The surface that the binder covered on its target, a bacterial protein of the carboxymuconolactone decarboxylase family, was made of helices and loops and mixed nonpolar side chains with charged and polar ones. The binder was an 82-residue minibinder with two helices. Every structure and outcome described here was computed, and none was measured in a binding experiment.

Target sequence: MSIIKPLDELSDIKTKKLAEFFNETLGFCPNSVLTMQKKPNLAAAFINLNKAVMENNGTLTPEFKRLIAFISSSAAGCRYCQAHTSLAAKRYGSSDERLKAVWDYENSDLFSKKEKIALKFTHLSSINPIQEDDQLRKMLLDEWSENDVIEIIGVIALFGFLNRWNDIMGTKLEDGAIEHSRNYLSDFDWEIGKHH

Starting binder sequence: NEILERILEIVIALFDFVFKIYRKVTHRLHKVANAVPEDEEAAEERRRELEVLTAQAFVLSQILLVLRDEKNFLRREIEASQ

Predicted starting complex, target first:
Amino acid sequence: MSIIKPLDELSDIKTKKLAEFFNETLGFCPNSVLTMQKKPNLAAAFINLNKAVMENNGTLTPEFKRLIAFISSSAAGCRYCQAHTSLAAKRYGSSDERLKAVWDYENSDLFSKKEKIALKFTHLSSINPIQEDDQLRKMLLDEWSENDVIEIIGVIALFGFLNRWNDIMGTKLEDGAIEHSRNYLSDFDWEIGKHH
Amino acid sequence: NEILERILEIVIALFDFVFKIYRKVTHRLHKVANAVPEDEEAAEERRRELEVLTAQAFVLSQILLVLRDEKNFLRREIEASQ
Repeated sequence: MSIIKPLDELSDIKTKKLAEFFNETLGFCPNSVLTMQKKPNLAAAFINLNKAVMENNGTLTPEFKRLIAFISSSAAGCRYCQAHTSLAAKRYGSSDERLKAVWDYENSDLFSKKEKIALKFTHLSSINPIQEDDQLRKMLLDEWSENDVIEIIGVIALFGFLNRWNDIMGTKLEDGAIEHSRNYLSDFDWEIGKHH
Repeated sequence: NEILERILEIVIALFDFVFKIYRKVTHRLHKVANAVPEDEEAAEERRRELEVLTAQAFVLSQILLVLRDEKNFLRREIEASQ
């Protein structure tokens, strides 16, 4: 159950314009943003950060950024963010097979060496304390450009904020995200729990 | 150098083994933490399980941190010996 009830809709014109981004990403405005909107400056700052982080200016694809976000959210245990990032990855073209395999990326042939290094780095960088080591960092820099590494770390950090926000808040999961999760996350023993 | 490389292989294997356990413990911890108990008895059971799982996860994370730092140290020592 959510500690603070989200607004039914965004009320600030600046935030409404910024939030159009989520129609592309998720197909709806997330309840996390509708709750942040009770502090309009916070919501605006968050949406601008989210957009900046999720832009693609290198070899990372929009789909793969959402898979990075999914691994990060899974490592942190945020059921709300797992649902959203899986839904977003699907909307950006992830195949059913990649979505169902990404939790166990190390044992899947659906991910390249380059992708596995990024996902392992994400996983070990998303637990507390951070567990990535010098060799993994070197492997990451060998496979990914400086620009791509900045983007990877940006996604991890953004979802650090979101994972903590939504897990503390118990943000109510939206119907579209619930439907997606039942179709794609059941094999992960995913349950809505407190986000109902 | 050869001895150090053997020790490094052992530490890597230990890290990987502990990490597998850590993943299982934290998976359960996250599931229990996210659950909504039906009544006071269920809520008390949840609190007790969370306490145990949180302690287990903490200990495992500290072991992983030590093993990570040992991997970094051993790699530097091997490079310095070459």

Each round made one or more replacements in the incumbent, the best design up to that point, and compared the result with it. The starting design could not be placed reliably on the target, so its contacts were unknown.

Round 1 put isoleucine in place of His30, in the binder's first helix. Predicted affinity decreased. The variant had no reliable placement either, so no contact could explain the cost of trading a polar ring for a branched hydrocarbon.

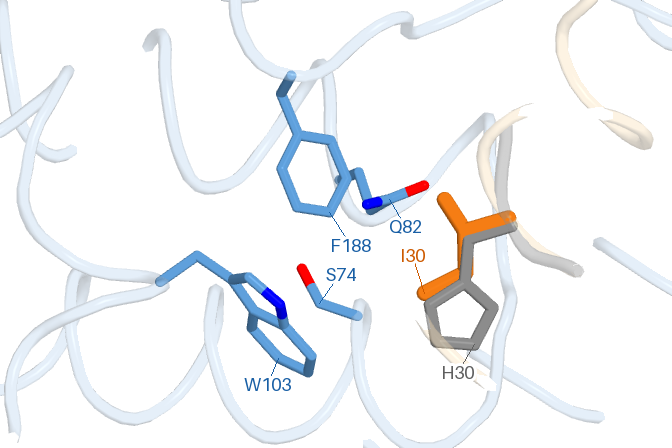
Isoleucine (orange) in place of binder His30 (gray), with the old binder overlaid on the new pose and target Ser74, Gln82, Trp103 and Phe188 in blue. Each close-up shows one of several predicted models, with close polar atoms joined by dashes; the text follows the consensus of the predictions, so the two can differ.

Round 2 reversed a charge near the binder's amino terminus, with arginine in place of Glu5. This was predicted to be neutral and was not kept. The binding mode remained uncertain.

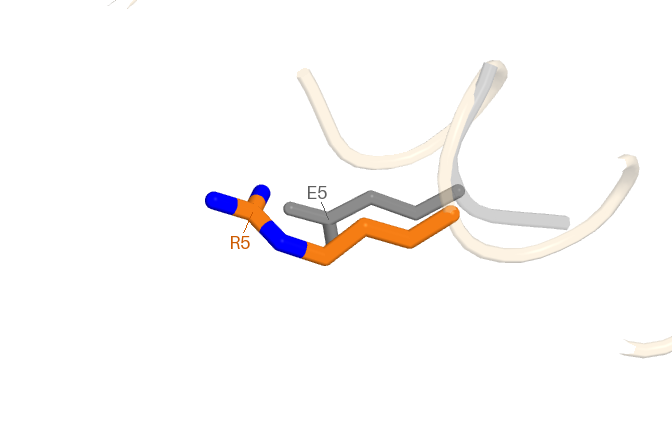
Arginine in place of binder Glu5, with no target residue close enough to draw.

In round 3, methionine in place of Asn34 exchanged a small amide for a longer, nonpolar side chain late in the first helix. The variant came out behind in the prediction. With neither design docked convincingly, the cause could not be traced.

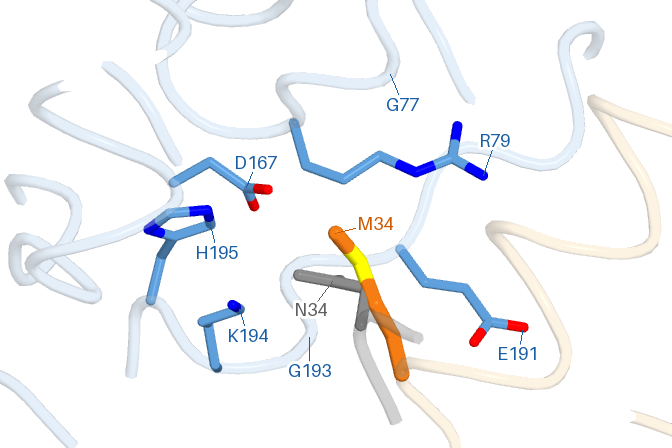
Methionine in place of binder Asn34, near target Gly77, Arg79, Glu191 and Lys194.

Round 4 tried methionine in place of Leu65, in the binder's second helix. Predicted affinity stayed about the same, and leucine remained. Both side chains are nonpolar and similar in size, which may be why the exchange mattered little.

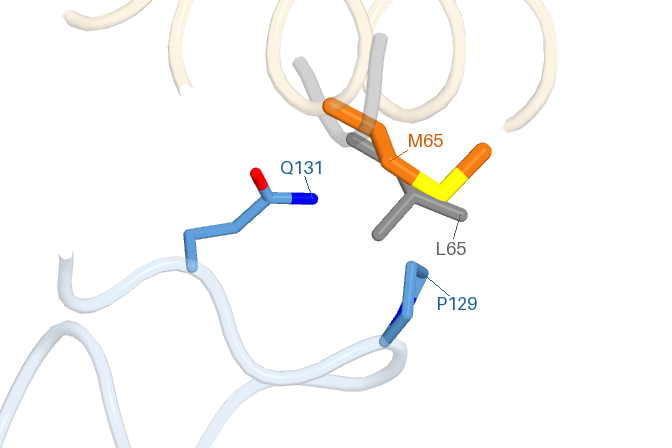
Methionine in place of binder Leu65, beside target Pro129 and Gln131.

Serine in place of Arg68 removed a long, positive side chain from the same helix in round 5. The replacement was predicted to be harmless, but it brought neither a gain nor a settled pose, and arginine stayed.

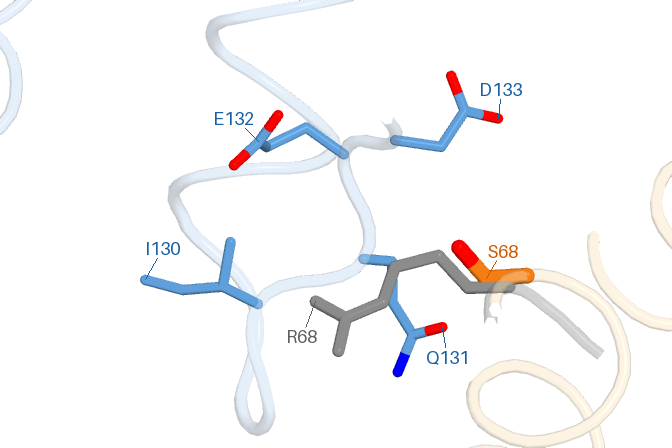
Serine in place of binder Arg68, with target Ile130, Gln131, Glu132 and Asp133.

Round 6 put tyrosine in place of Lys31, in the binder's first helix. It came out level in the prediction. The aromatic ring did not resolve the placement, and the starting design was still the incumbent.

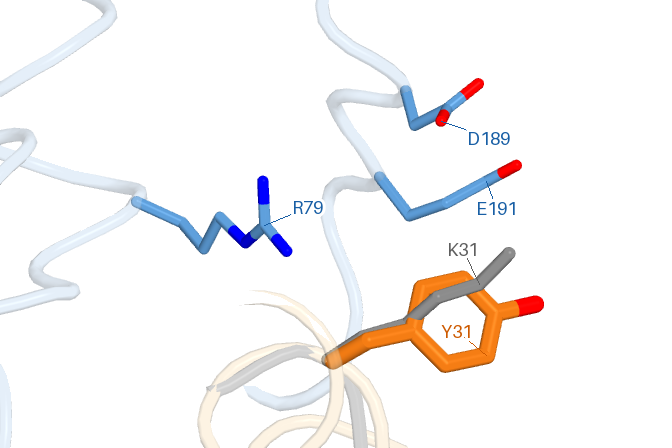
Tyrosine in place of binder Lys31, with target Arg79, Asp189 and Glu191.

Round 7 combined isoleucine in place of Tyr22 with glutamine in place of His30, taking two rings off the binder's first helix. The pair was predicted to be deleterious. There were no trustworthy contacts to inspect, and the loss could not be assigned to either replacement.

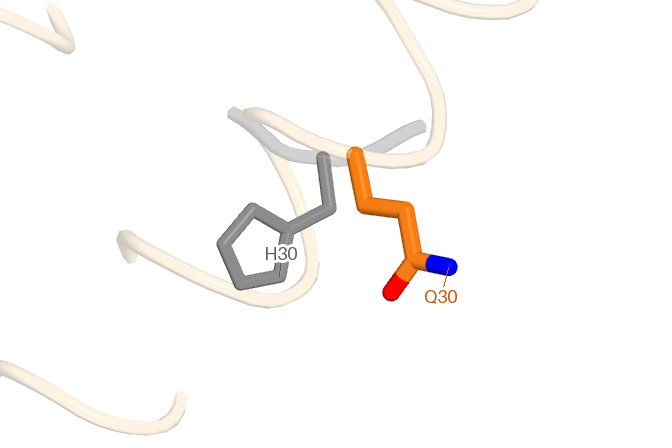
Glutamine in place of binder His30, with the old binder overlaid on the new pose and no target residue in drawing range.

In round 8 the binder received alanine in place of Arg6. Predicted affinity increased, and the variant became the incumbent. It now had a defined pose, although Ala6 made no consistent contact with the target. Alanine favors helices and might have steadied this one, but the interface offered no direct explanation.

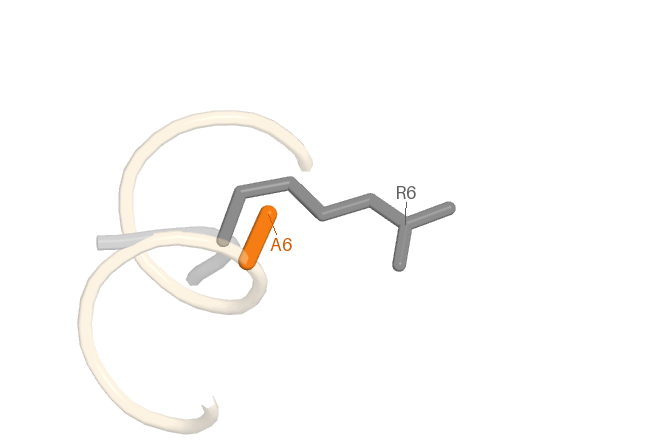
Alanine in place of binder Arg6, with no target residue near enough to show.

Round 9 put phenylalanine in place of Arg75, a second-helix residue that had rested against target Gln135. The variant came out ahead in the prediction and was carried forward. Phe75 lay against target Asp134, Gln135 and Lys138. Its ring plausibly covered the carbon portions of these side chains while removing a positive charge from the lysine's neighborhood. Elsewhere, binder Phe15 gained contact with target Leu124, and binder Arg68 stopped packing against target Glu132.

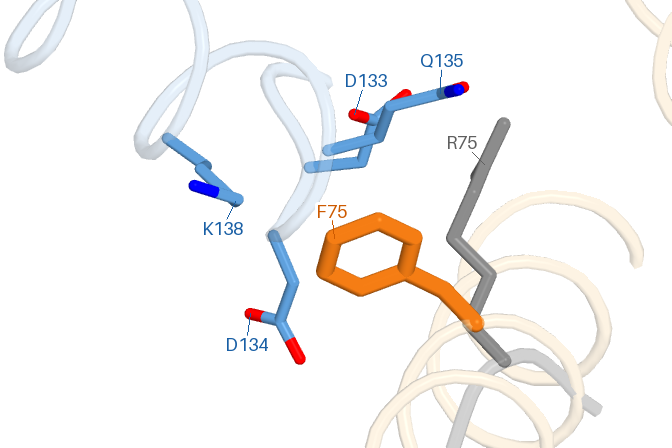
Phenylalanine in place of binder Arg75, with target Asp133, Asp134, Gln135 and Lys138.

Round 10 restored arginine in place of Ala6, which had no regular partner on the target. The reversal was predicted to be neutral, so alanine stayed. Arginine found no lasting contact either. Alanine's earlier advantage apparently depended on the rest of the binder and had faded once Phe75 was present.

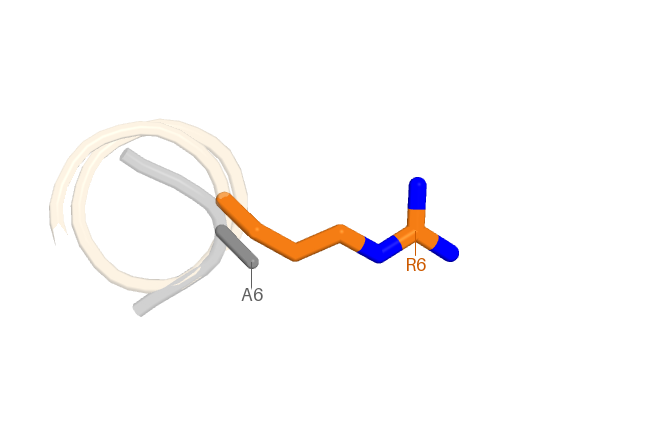
Arginine in place of binder Ala6, with no target residue in drawing range.

Round 11 paired methionine in place of Asn34 with leucine in place of Phe75. Binder Asn34 had leaned on target Arg79, hydrogen-bonded to the backbone of Glu191 and Ile192, and formed a backbone-to-backbone hydrogen bond with Lys194. Binder Phe75 had covered target Asp134, Gln135 and Lys138. Predicted affinity decreased sharply, and the binder lost its defined pose. Methionine lacks the amide's hydrogen-bonding groups and leucine lacks the ring's broad face, so two anchors may have weakened together, though their shares could not be separated.

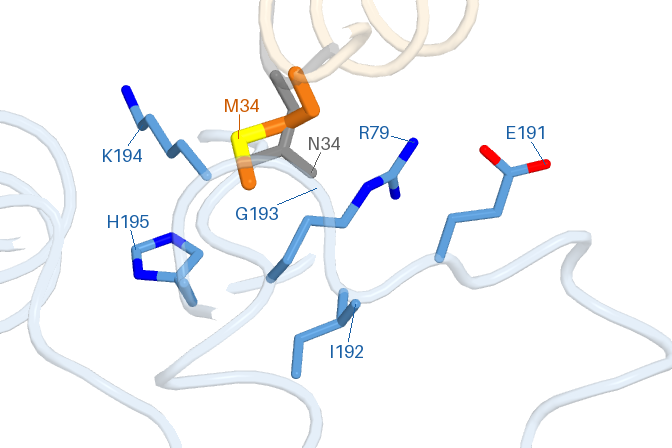
Methionine in place of binder Asn34, overlaid on the earlier pose, with target Arg79 and Glu191 through His195.

Round 12 tried threonine in place of Ile12, which had only grazed target Gln135. The prediction was essentially unchanged, and the incumbent stood. Thr12 made the same marginal contact, suggesting that little depended on it. Binder Arg68 also came near target Arg137, another positive residue.

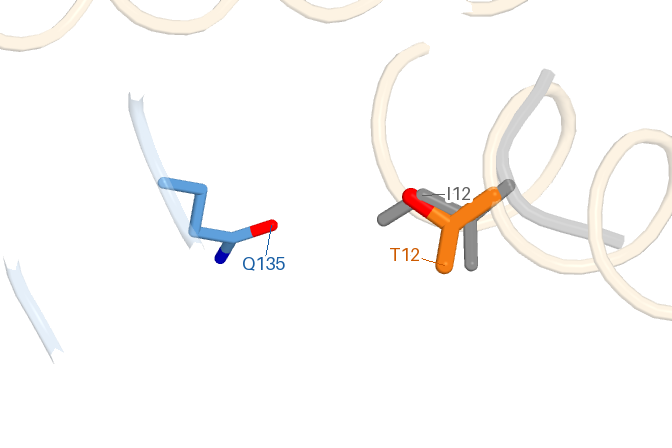
Threonine in place of binder Ile12, beside target Gln135.

Round 13 introduced glutamine in place of Ile7 and glutamate in place of Arg28, two first-helix residues without persistent target contacts. Together they were predicted to be beneficial, and both were kept. Neither new residue engaged the target consistently, so contacts did not account for the gain. A more polar, more negative binder surface may have contributed, but neither replacement was tested alone.

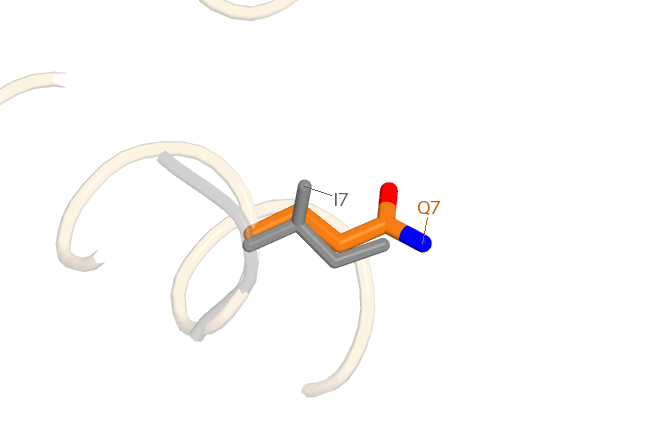
Glutamine in place of binder Ile7, with no target residue close enough to draw.

Round 14 repeated threonine in place of Ile12 on the new incumbent, where isoleucine still brushed target Gln135. Again the replacement was predicted to be neutral, and it was set aside. Threonine touched that glutamine just as lightly.

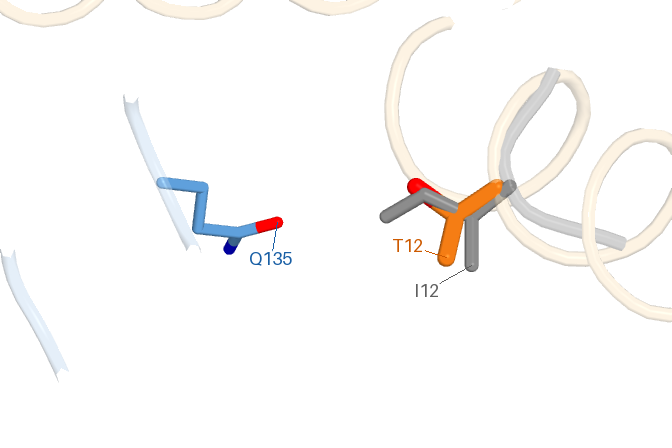
Threonine in place of binder Ile12, shown with target Gln135.

Round 15 joined threonine in place of Ile12 to glutamate in place of Gln56. Binder Ile12 had skimmed target Gln135, while Gln56, in the binder's second helix, had no stable target contact. This variant came out ahead in the prediction and became the incumbent. Thr12 kept the faint contact, and Glu56 acquired none. Since threonine alone had been neutral in the same background, the gain pointed to Glu56, by itself or together with Thr12, for reasons the contacts did not reveal.

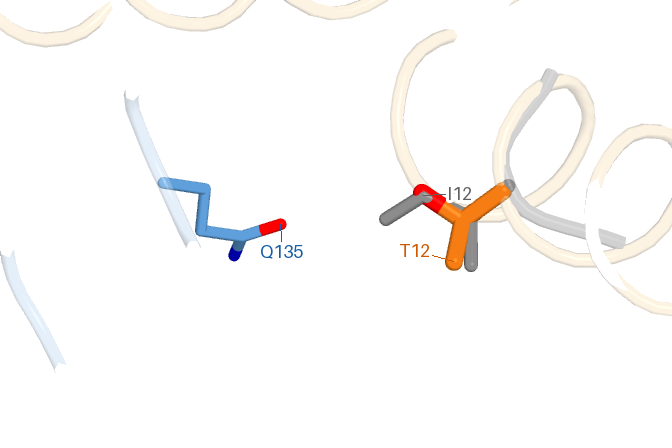
Threonine in place of binder Ile12, next to target Gln135.

Round 16 put tryptophan in place of His30, which had sat against target Gly77. The replacement was predicted to be very harmful and was dropped. Trp30 reached target Ala76 as well as Gly77. Glycine has no side chain, so the binder met the target's backbone here, and the larger ring may have fitted poorly. Isoleucine had also fallen behind at this position, suggesting that histidine's shape or polarity mattered as well as its size.

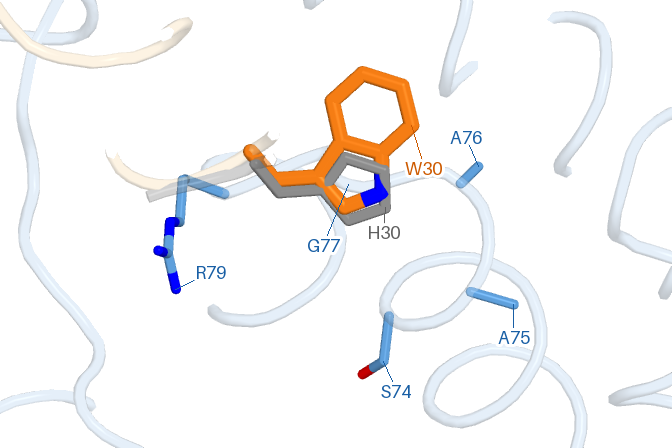
Tryptophan in place of binder His30, with target Ser74, Ala75, Ala76, Gly77 and Arg79.

The best design overall came from round 15 and carried Ala6, Gln7, Thr12, Glu28, Glu56 and Phe75. It finished far ahead of the start in the prediction, with a confidently modelled interface.

Final binder sequence: NEILEAQLEIVTALFDFVFKIYRKVTHELHKVANAVPEDEEAAEERRRELEVLTAEAFVLSQILLVLRDEKNFLFREIEASQ

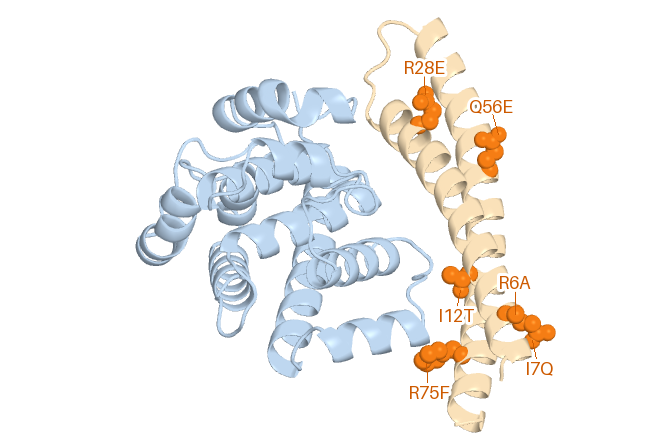
The whole final complex, with the target pale blue, the binder pale orange and the side chains that differ from the start as orange spheres.

The predictions favored a binder that used both helices. In the first, aromatic rings met a largely nonpolar patch: Phe15 on target Leu124, Phe19 on target His123 and Leu124, and Tyr22 on target Ile127. Binder Asp16 formed a salt bridge with target Lys120, binder Arg23 hydrogen-bonded to the backbone of target Trp103, and binder His27 rested on target Phe188. In the binder's loop, Val36 touched target Met1 and Lys194. Along the second helix, Ser61, Arg68 and Asn72 made hydrogen bonds to target Gln131, Glu132 and Asp134, respectively, while the positive Lys71 and Arg76 paired with target Asp133 and Asp134. Most of these positions were never varied, so their roles rested on the modelled structure alone.

Among the interface positions tested, the predictions favored an aromatic ring at binder position 75, a compact polar ring at 30, and an amide able to bond to the target's backbone at 34. Away from the contacts, they favored a set of replacements that left the binder more negative. They disfavored isoleucine or bulky tryptophan at 30, the pairing of Ile22 with Gln30, and methionine at 34, particularly alongside leucine at 75.